# A minibinder on the strand edge of a bacterial MBL fold metallo-hydrolase

The starting design was a 64-residue minibinder whose β-strands lay against strands and adjoining loops of its target, a bacterial MBL fold metallo-hydrolase. All structures and outcomes described here were predicted by computation, and none was checked by experiment.

Target sequence: MIITWQGHSCFKIVNQGGHLTIITDPFDKKIGLKPPRGNADIVTVSHDHFDHDNIKTIGGDPFVVNSPGEYEIKGVRITGCSSFHDSKQGQERGLNNIYLIAMDKIRICHLGDLGQDKLTDKQLEKIGQVDILMIPVGDKYTIGARLAAKIAKQLEPNLIIPMHYKLPGLKVDLVDLKEFLKEMGLNGISAIDKLVVKKKDLVGKEMEVVVMKP

Starting binder: MISIAKATIGGRPALMVADSKTKTQRIFYLDDDGNLDPDLIKLVSRDEDGRWTVRKITLEEALQ

Backbone model:
Amino acid sequence: MIITWQGHSCFKIVNQGGHLTIITDPFDKKIGLKPPRGNADIVTVSHDHFDHDNIKTIGGDPFVVNSPGEYEIKGVRITGCSSFHDSKQGQERGLNNIYLIAMDKIRICHLGDLGQDKLTDKQLEKIGQVDILMIPVGDKYTIGARLAAKIAKQLEPNLIIPMHYKLPGLKVDLVDLKEFLKEMGLNGISAIDKLVVKKKDLVGKEMEVVVMKP
Amino acid sequence: MISIAKATIGGRPALMVADSKTKTQRIFYLDDDGNLDPDLIKLVSRDEDGRWTVRKITLEEALQ
Repeated sequence: MIITWQGHSCFKIVNQGGHLTIITDPFDKKIGLKPPRGNADIVTVSHDHFDHDNIKTIGGDPFVVNSPGEYEIKGVRITGCSSFHDSKQGQERGLNNIYLIAMDKIRICHLGDLGQDKLTDKQLEKIGQVDILMIPVGDKYTIGARLAAKIAKQLEPNLIIPMHYKLPGLKVDLVDLKEFLKEMGLNGISAIDKLVVKKKDLVGKEMEVVVMKP
Repeated sequence: MISIAKATIGGRPALMVADSKTKTQRIFYLDDDGNLDPDLIKLVSRDEDGRWTVRKITLEEALQ
């Protein structure tokens, strides 16, 4: 599979055959970044904010997944798990959908704008095993660096892809990626343009941080 | 073009139908026997700002 980051929480995920494209949390140009373009078969939406639910620039007549549930779309299994966008059971920021995407024998967990201090036992059971974790680290409106490290430890993924953090041109006030890298005991990680991965490439990797660039 | 997918949403089995001509998606919920529930059909469409919206529609609307 091939993963590219369009910025913020928006990823483009292409299956091994190149025939199926998933786009997560597509954003509006109003956030100050170049919005995602091109065709998609599936779009996931973690919550209904302009920074995560805009598909104006996306073609291909995608299936839109914007609710908790179980989905089987073109051979891809998607699980939507209900969660909160804050630490007050949604009272301030409302609900957030966590998505587990099973494709190419790889289980990708996209946490959206998670604001919970920890995942509940019920959420952990519903998510299950995670190969690749896409996790917000930008604080302010989501979990920040310390809570992101704690959440990652609950899930124990092979790979961790930080998202939803400060970027050049971004109009949303977020904390820099460096805070998360420091919390993980890391420095000097080079960003990559794309992640090309097969299930076998994950063997022996434990909570390895992968920094991507748009 | 019409594309169909299977789902379970809120514990209920459903069929999702994407229509490329109208750029919309319909969700048909099923009962315990696998029959269409004519009282629970949802339309997923885009508003003027490009955001997805969901509303309940009648069976008559769904068949147009």

The binder's first strand paired with a target strand, Lys6 and Thr8 forming backbone hydrogen bonds to target Glu72 and Glu70. Beside this pairing, binder Ser3, Ala5, Ala7, Ile9, Met16 and Ala18 covered a hydrophobic patch of target Phe63, Tyr71 and Ile73. Binder Gln25 bonded to the backbone of target Val64, while binder Arg46, Arg51 and Trp52 met the target loop from Asp53 to Lys56.

## The target's Phe63 patch and Asp53 loop

Round 1 made the replacement S3F, at a serine that rested against target Phe63. The variant scored level with the starting design and was not kept. Phenylalanine touched the same residue and found no further partner, so extra hydrophobic bulk appeared to offer little here.

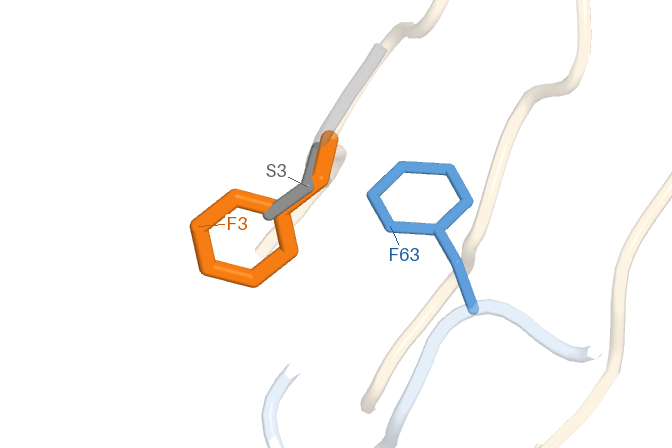
S3F beside target Phe63, with the old side chain in gray, the new one in orange and the target in blue. Only one of the repeated predictions is pictured each time, with dashes for its possible hydrogen bonds; the discussion ignores those that don't recur across predictions.

In round 2, A18I enlarged a second-strand alanine that also touched target Phe63. The replacement was computed to be favorable and gave the best design so far. Isoleucine reached target Asp61 as well as Phe63, and elsewhere binder Gly50 gained a backbone hydrogen bond with target Ile55. The branched side chain probably filled space that a methyl group had left open.

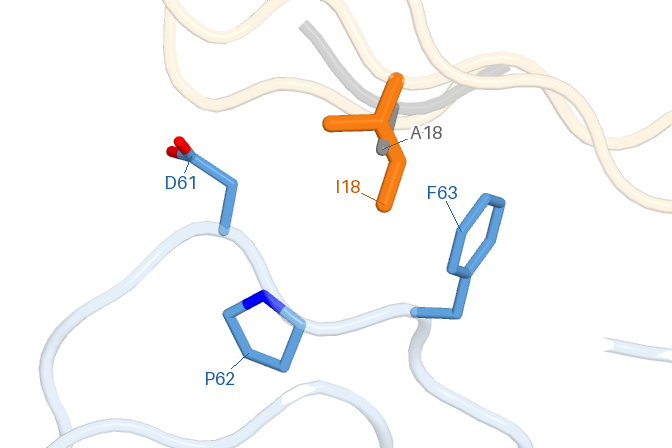
A18I with target Asp61, Pro62 and Phe63.

Round 3 combined I4A, at an isoleucine that only grazed target Phe63, with W52V, at a tryptophan lying on target Ile55 and Val64. The pair scored far above the best design so far, and both were carried forward. Binder Ala4 remained marginal to the interface, whereas Val52 kept both hydrophobic contacts and added a backbone hydrogen bond with target Asp53. Binder Gln25 and Val44 also settled against target Val64, and binder Arg51 against target Phe50. A compact, strand-favoring valine may have let the backbones approach, although its share of the gain was not isolated.

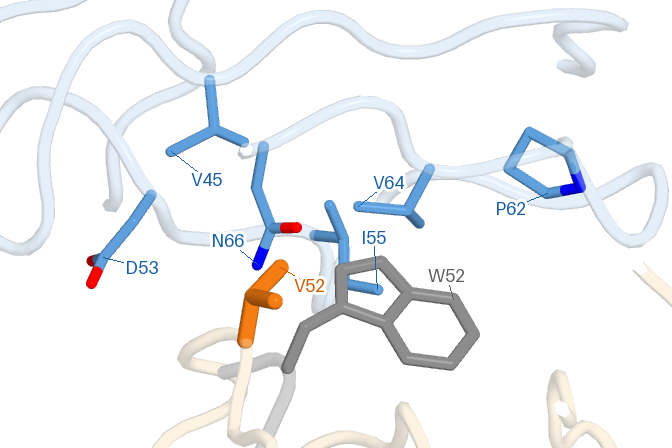
W52V among target Val45, Asp53, Ile55, Val64 and Asn66.

Round 4 introduced M16A and R51Y. The methionine had bridged target Phe63 and Tyr71; the arginine had touched target Phe50, bonded to the backbone of Asp48 and formed a salt bridge with Asp53. Together the replacements were expected to reduce affinity greatly. Alanine no longer reached target Tyr71, and tyrosine gave up the salt bridge and the Asp48 bond while forming hydrogen bonds to target Asp28 and Lys30. These new bonds apparently could not offset the lost packing and charge pairing.

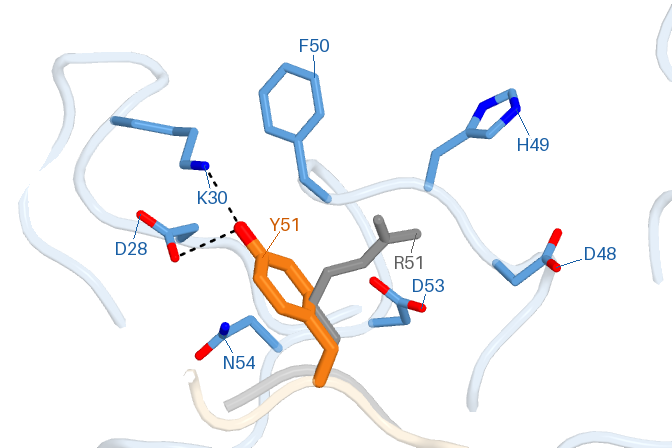
R51Y with target Asp28, Lys30, Asp48, Phe50 and Asp53.

In round 5, K6T altered the residue paired with target Glu72, and R46E an arginine that lay on target Ile55 and bonded to its backbone. The computed effect was neutral, and neither was retained. Threonine preserved the strand pairing, as suited a main-chain interaction. Glutamate still touched target Ile55 but lost the hydrogen bond, which suggested that this bond was dispensable.

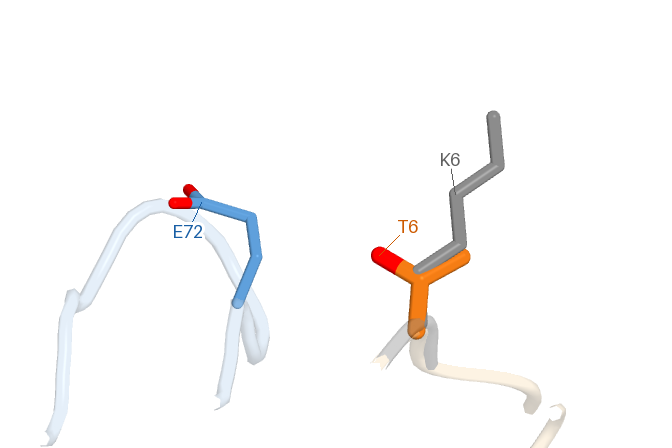
K6T opposite target Glu72.

Round 6 applied M16V to the methionine spanning target Phe63 and Tyr71, and R51K to the arginine engaging target Asp48, Phe50 and Asp53. This variant scored far below the best design so far. It could not be placed reliably on the target, leaving no contacts to interpret. Valine's shorter reach or the loss of arginine's broad guanidinium group could each have contributed.

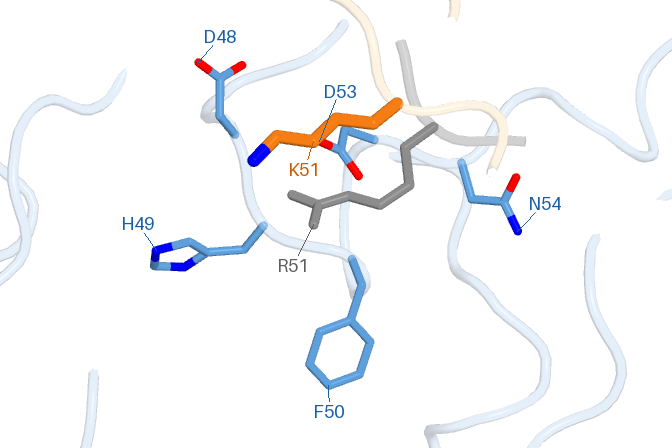
R51K with target Asp48, His49, Phe50, Asp53 and Asn54.

## The beginning of the binder's first strand

Round 7 paired S3E, at the serine on target Phe63, with L30F, at a leucine with no persistent target contact. The combination was expected to enhance affinity and became the best design so far. Glutamate stayed against target Phe63 and added a salt bridge to Lys74, while binder Phe30 still had no regular partner. Contact with target Asp61 passed from binder Ile18 to Ser20. The new charge pair was a plausible cause, but an effect of L30F on the binder's own fold could not be excluded.

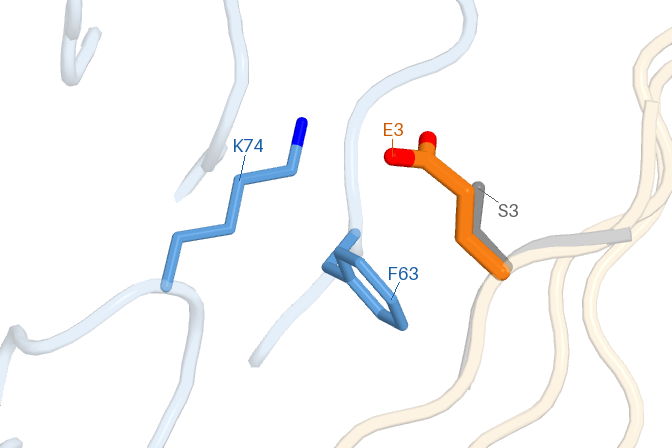
S3E with target Phe63 and Lys74.

Round 8 made A4L alone, where alanine had scarcely met target Phe63. It was computed to be unfavorable. Leucine engaged that ring no better, and contact with target Asp61 shifted back from binder Ser20 to Ile18. A small residue seemed preferable here, for reasons the contacts did not reveal.

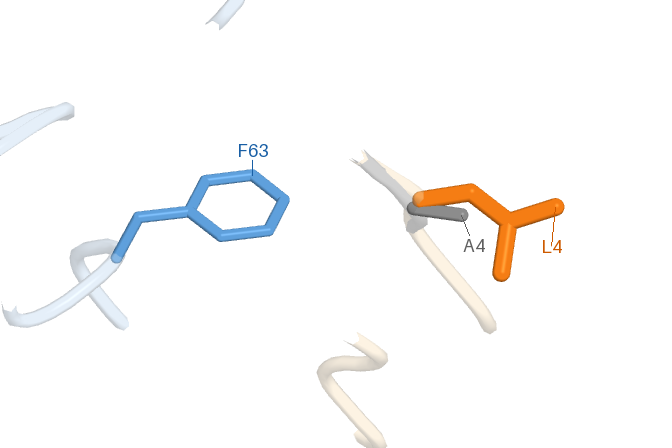
A4L near target Phe63.

## The surface around target Ile55 and Val64

Round 9 brought in two phenylalanines, R46F and V52F. Both original residues had touched target Ile55, and the valine had also met target Val64 and the backbone of Asp53. The result fell far below the best design so far. Binder Phe46 kept its packing without arginine's hydrogen bond. Binder Phe52 spread onto target Val45 and Asn66 but lost Ile55 and the Asp53 backbone bond, and binder Val44 left target Val64. As with the original tryptophan, a large ring at position 52 may have held the backbones apart.

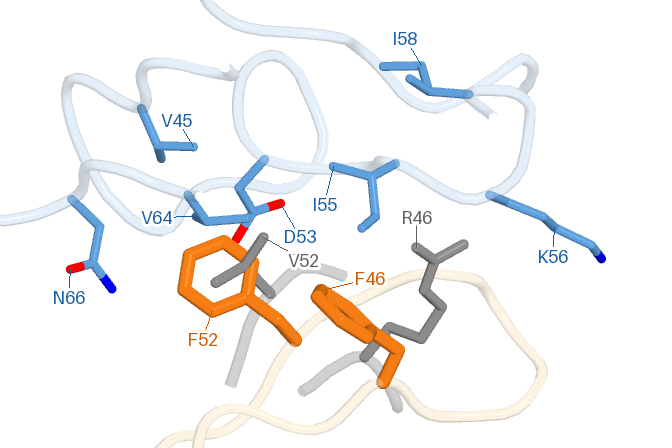
V52F and R46F with target Val45, Asp53, Ile55, Val64 and Asn66.

In round 10, I18Y replaced the isoleucine on target Phe63, and V52Q the valine on target Ile55 and Val64. The pair was computed to be strongly unfavorable. Tyrosine gained a hydrogen bond to target Asp61, but glutamine traded all of valine's contacts for a bond to target Asn66. Further hydrogen bonds appeared nearby, so the likeliest cost was the loss of valine's hydrophobic packing and backbone pairing.

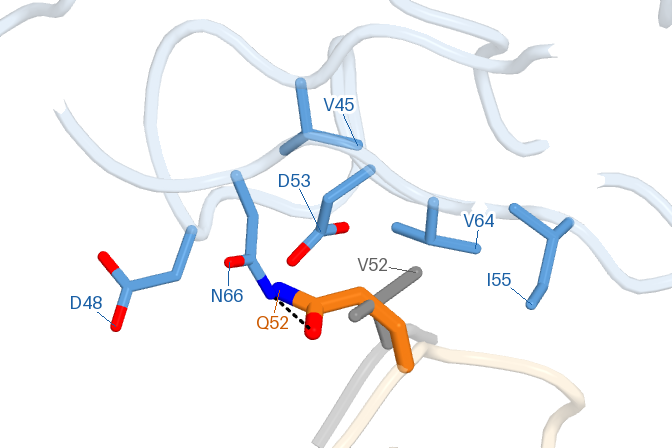
V52Q with target Asp53, Ile55, Val64 and Asn66.

## Hydrogen bonds along the backbones

Round 11 joined A5M, at an alanine set against target Phe63 and Ile73, with D49S, at a loop residue whose backbone bonded to target Asn54. A large reduction in affinity was expected. Both new residues kept their partners, yet binder Lys6 lost its pairing with target Glu72, while binder Gly10 gained a backbone bond with target Pro68. The longer methionine may have levered part of the first strand away.

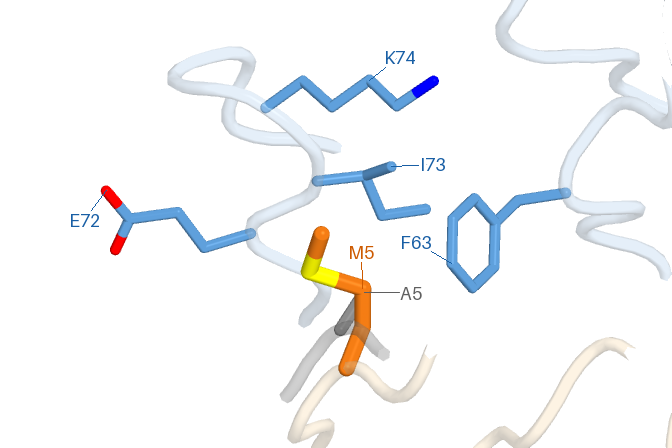
A5M with target Phe63, Glu72, Ile73 and Lys74.

Round 12 changed only that loop aspartate bonded to target Asn54, through D49N. The variant scored about the same as the best design so far and was set aside. Asparagine preserved the backbone bond, and the charge seemed unimportant, which pointed toward A5M as the main liability in the preceding round.

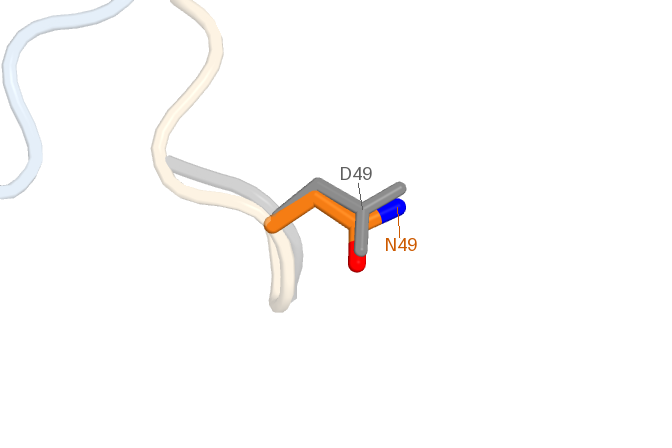
D49N, with no target residue near enough to be drawn.

In round 13, Q25A removed a side chain that lay against target Val64 and hydrogen-bonded to its backbone. This single replacement was computed to be highly unfavorable, and no dependable bound arrangement emerged. The glutamine amide probably anchored the binder's third strand by satisfying a polar group of the target main chain, which a methyl group could not do.

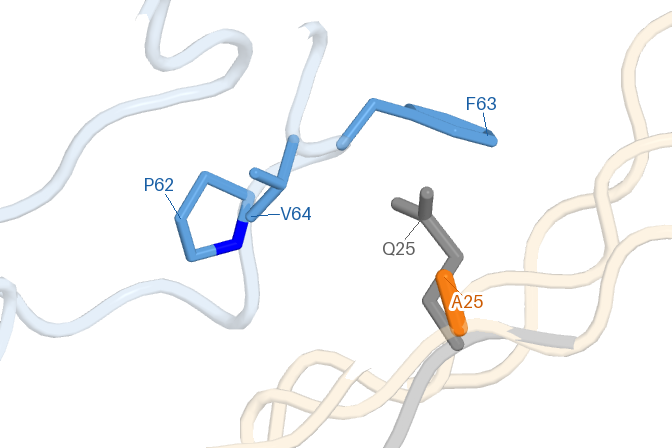
Q25A laid onto the earlier design's pose, with target Pro62, Phe63 and Val64.

## The target's aromatic patch and acidic borders

Round 14 placed lysines through I18K, at the isoleucine on target Phe63, and R51K, at the arginine contacting target Asp48, Phe50 and Asp53. It scored below the best design so far. Binder Lys18 formed a salt bridge with target Asp61, but binder Lys23 lost its own, so one charge pair merely displaced another. Binder Lys51 kept arginine's polar partners but lost target Phe50, suggesting that charge alone did not reproduce arginine's fit.

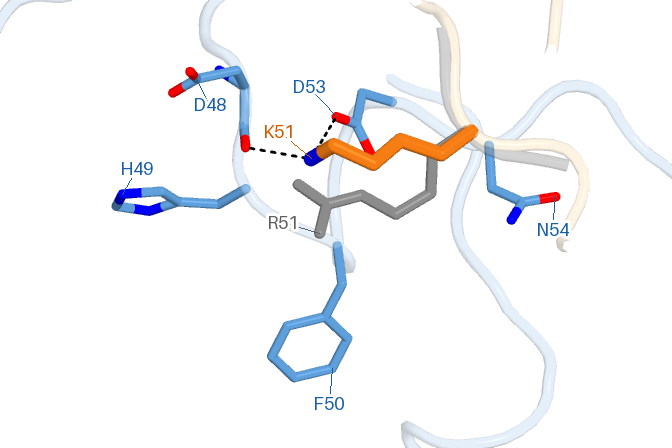
R51K beside target Asp48, Phe50 and Asp53.

Round 15 combined A4F, at the alanine on the fringe of target Phe63, with I9V, at an isoleucine on target Tyr71. These replacements were expected to reduce affinity. Phenylalanine made only glancing contact, valine still touched target Tyr71, and binder Ile18 regained target Asp61. The contacts offered no clear explanation, though the result agreed with the earlier cost of bulk at binder position 4.

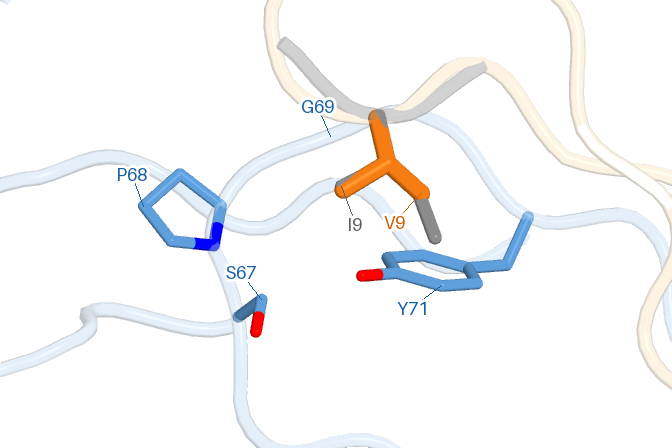
I9V with target Ser67, Pro68, Gly69 and Tyr71.

In round 16, I18T changed the isoleucine on target Phe63, and Q25L the glutamine bonded to target Val64. The variant scored far below the best design so far, and its position on the target was uncertain. Leucine, like alanine, lacked the amide needed for the hydrogen bond, which may account for the result; the smaller, more polar threonine could have added to the loss.

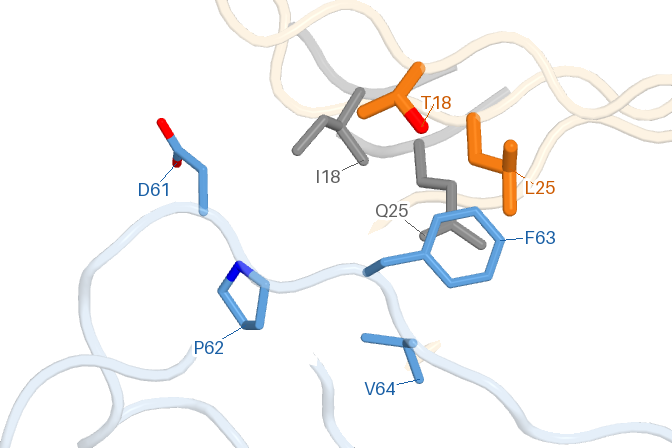
Q25L and I18T with target Asp61, Pro62, Phe63 and Val64.

Round 17 made T8E, at the threonine paired with target Glu70, and S20D, at a loop serine touching target Asp61. The change was computed to be unfavorable. The strand pairing survived, but binder Asp20 now sat close to the like charge of target Asp61. Repulsion there was the most evident explanation, although neither replacement was tried alone.

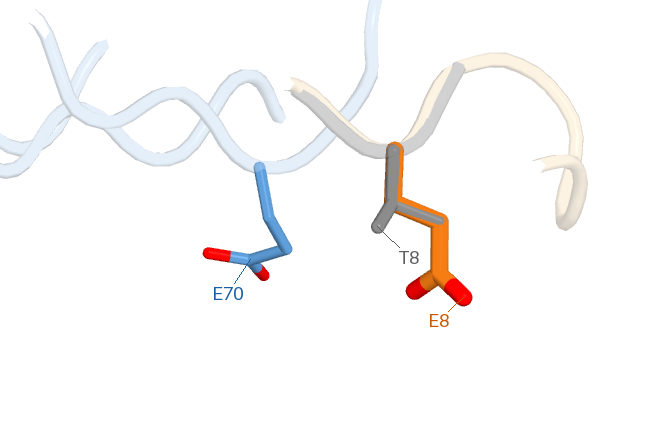
T8E opposite target Glu70.

Round 18 introduced A5R at the alanine facing target Phe63 and Ile73. Affinity was expected to drop sharply, and no trustworthy placement of the binder was obtained. Taken with the methionine variant, this suggested a tight hydrophobic site with little room for a long side chain, whether charged or not.

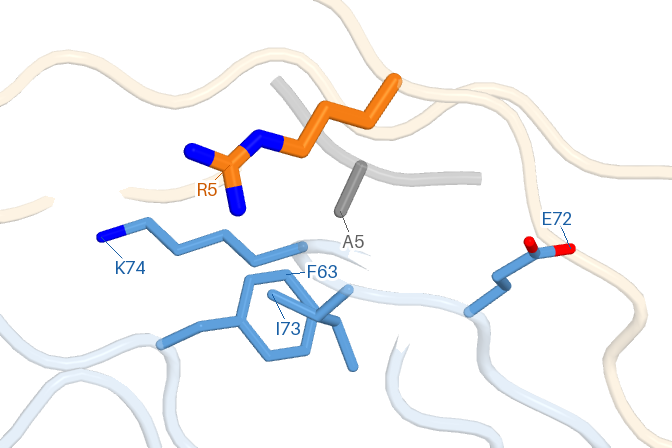
A5R with target Phe63, Glu72, Ile73 and Lys74.

## The interface as a whole

The best design overall was that of round 7, which carried S3E, I4A, A18I, L30F and W52V. It scored far above the starting design, and its interface was predicted with confidence.

Final binder: MIEAAKATIGGRPALMVIDSKTKTQRIFYFDDDGNLDPDLIKLVSRDEDGRVTVRKITLEEALQ

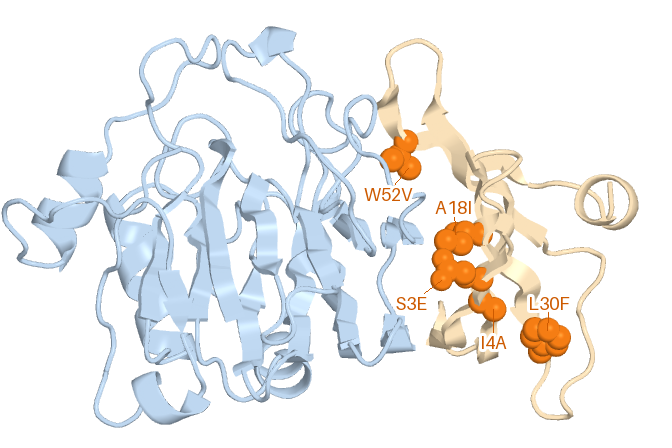
The final complex, with the target in pale blue, the binder in pale orange and the side chains that differ from the start as orange spheres.

The predictions favored a binder that paired its backbone with target Glu70 and Glu72 on one side and Asp53 and Ile55 on the other, with closely fitted side chains between. Over the target's Phe63 and Tyr71 patch, this meant a small alanine at binder position 5, a long nonpolar methionine at 16 and a branched isoleucine at 18. Toward target Val64 and the Asp53 loop, it meant a hydrogen-bonding glutamine at binder position 25, an arginine at 51 for both charge and packing, and a compact hydrophobic valine at 52. Glutamate at binder position 3 may have helped by meeting target Lys74. Single replacements supported the choices at 5, 18 and 25, whereas those at 3, 16, 51 and 52 rested on paired changes.

The predictions disfavored bulk at binder positions 4 and 5 and loss of the amide at 25. With less certainty about the individual cause, they also argued against shortening position 16, replacing the arginine at 51, putting an aromatic or polar residue at 52, and bringing a negative charge close to target Asp61.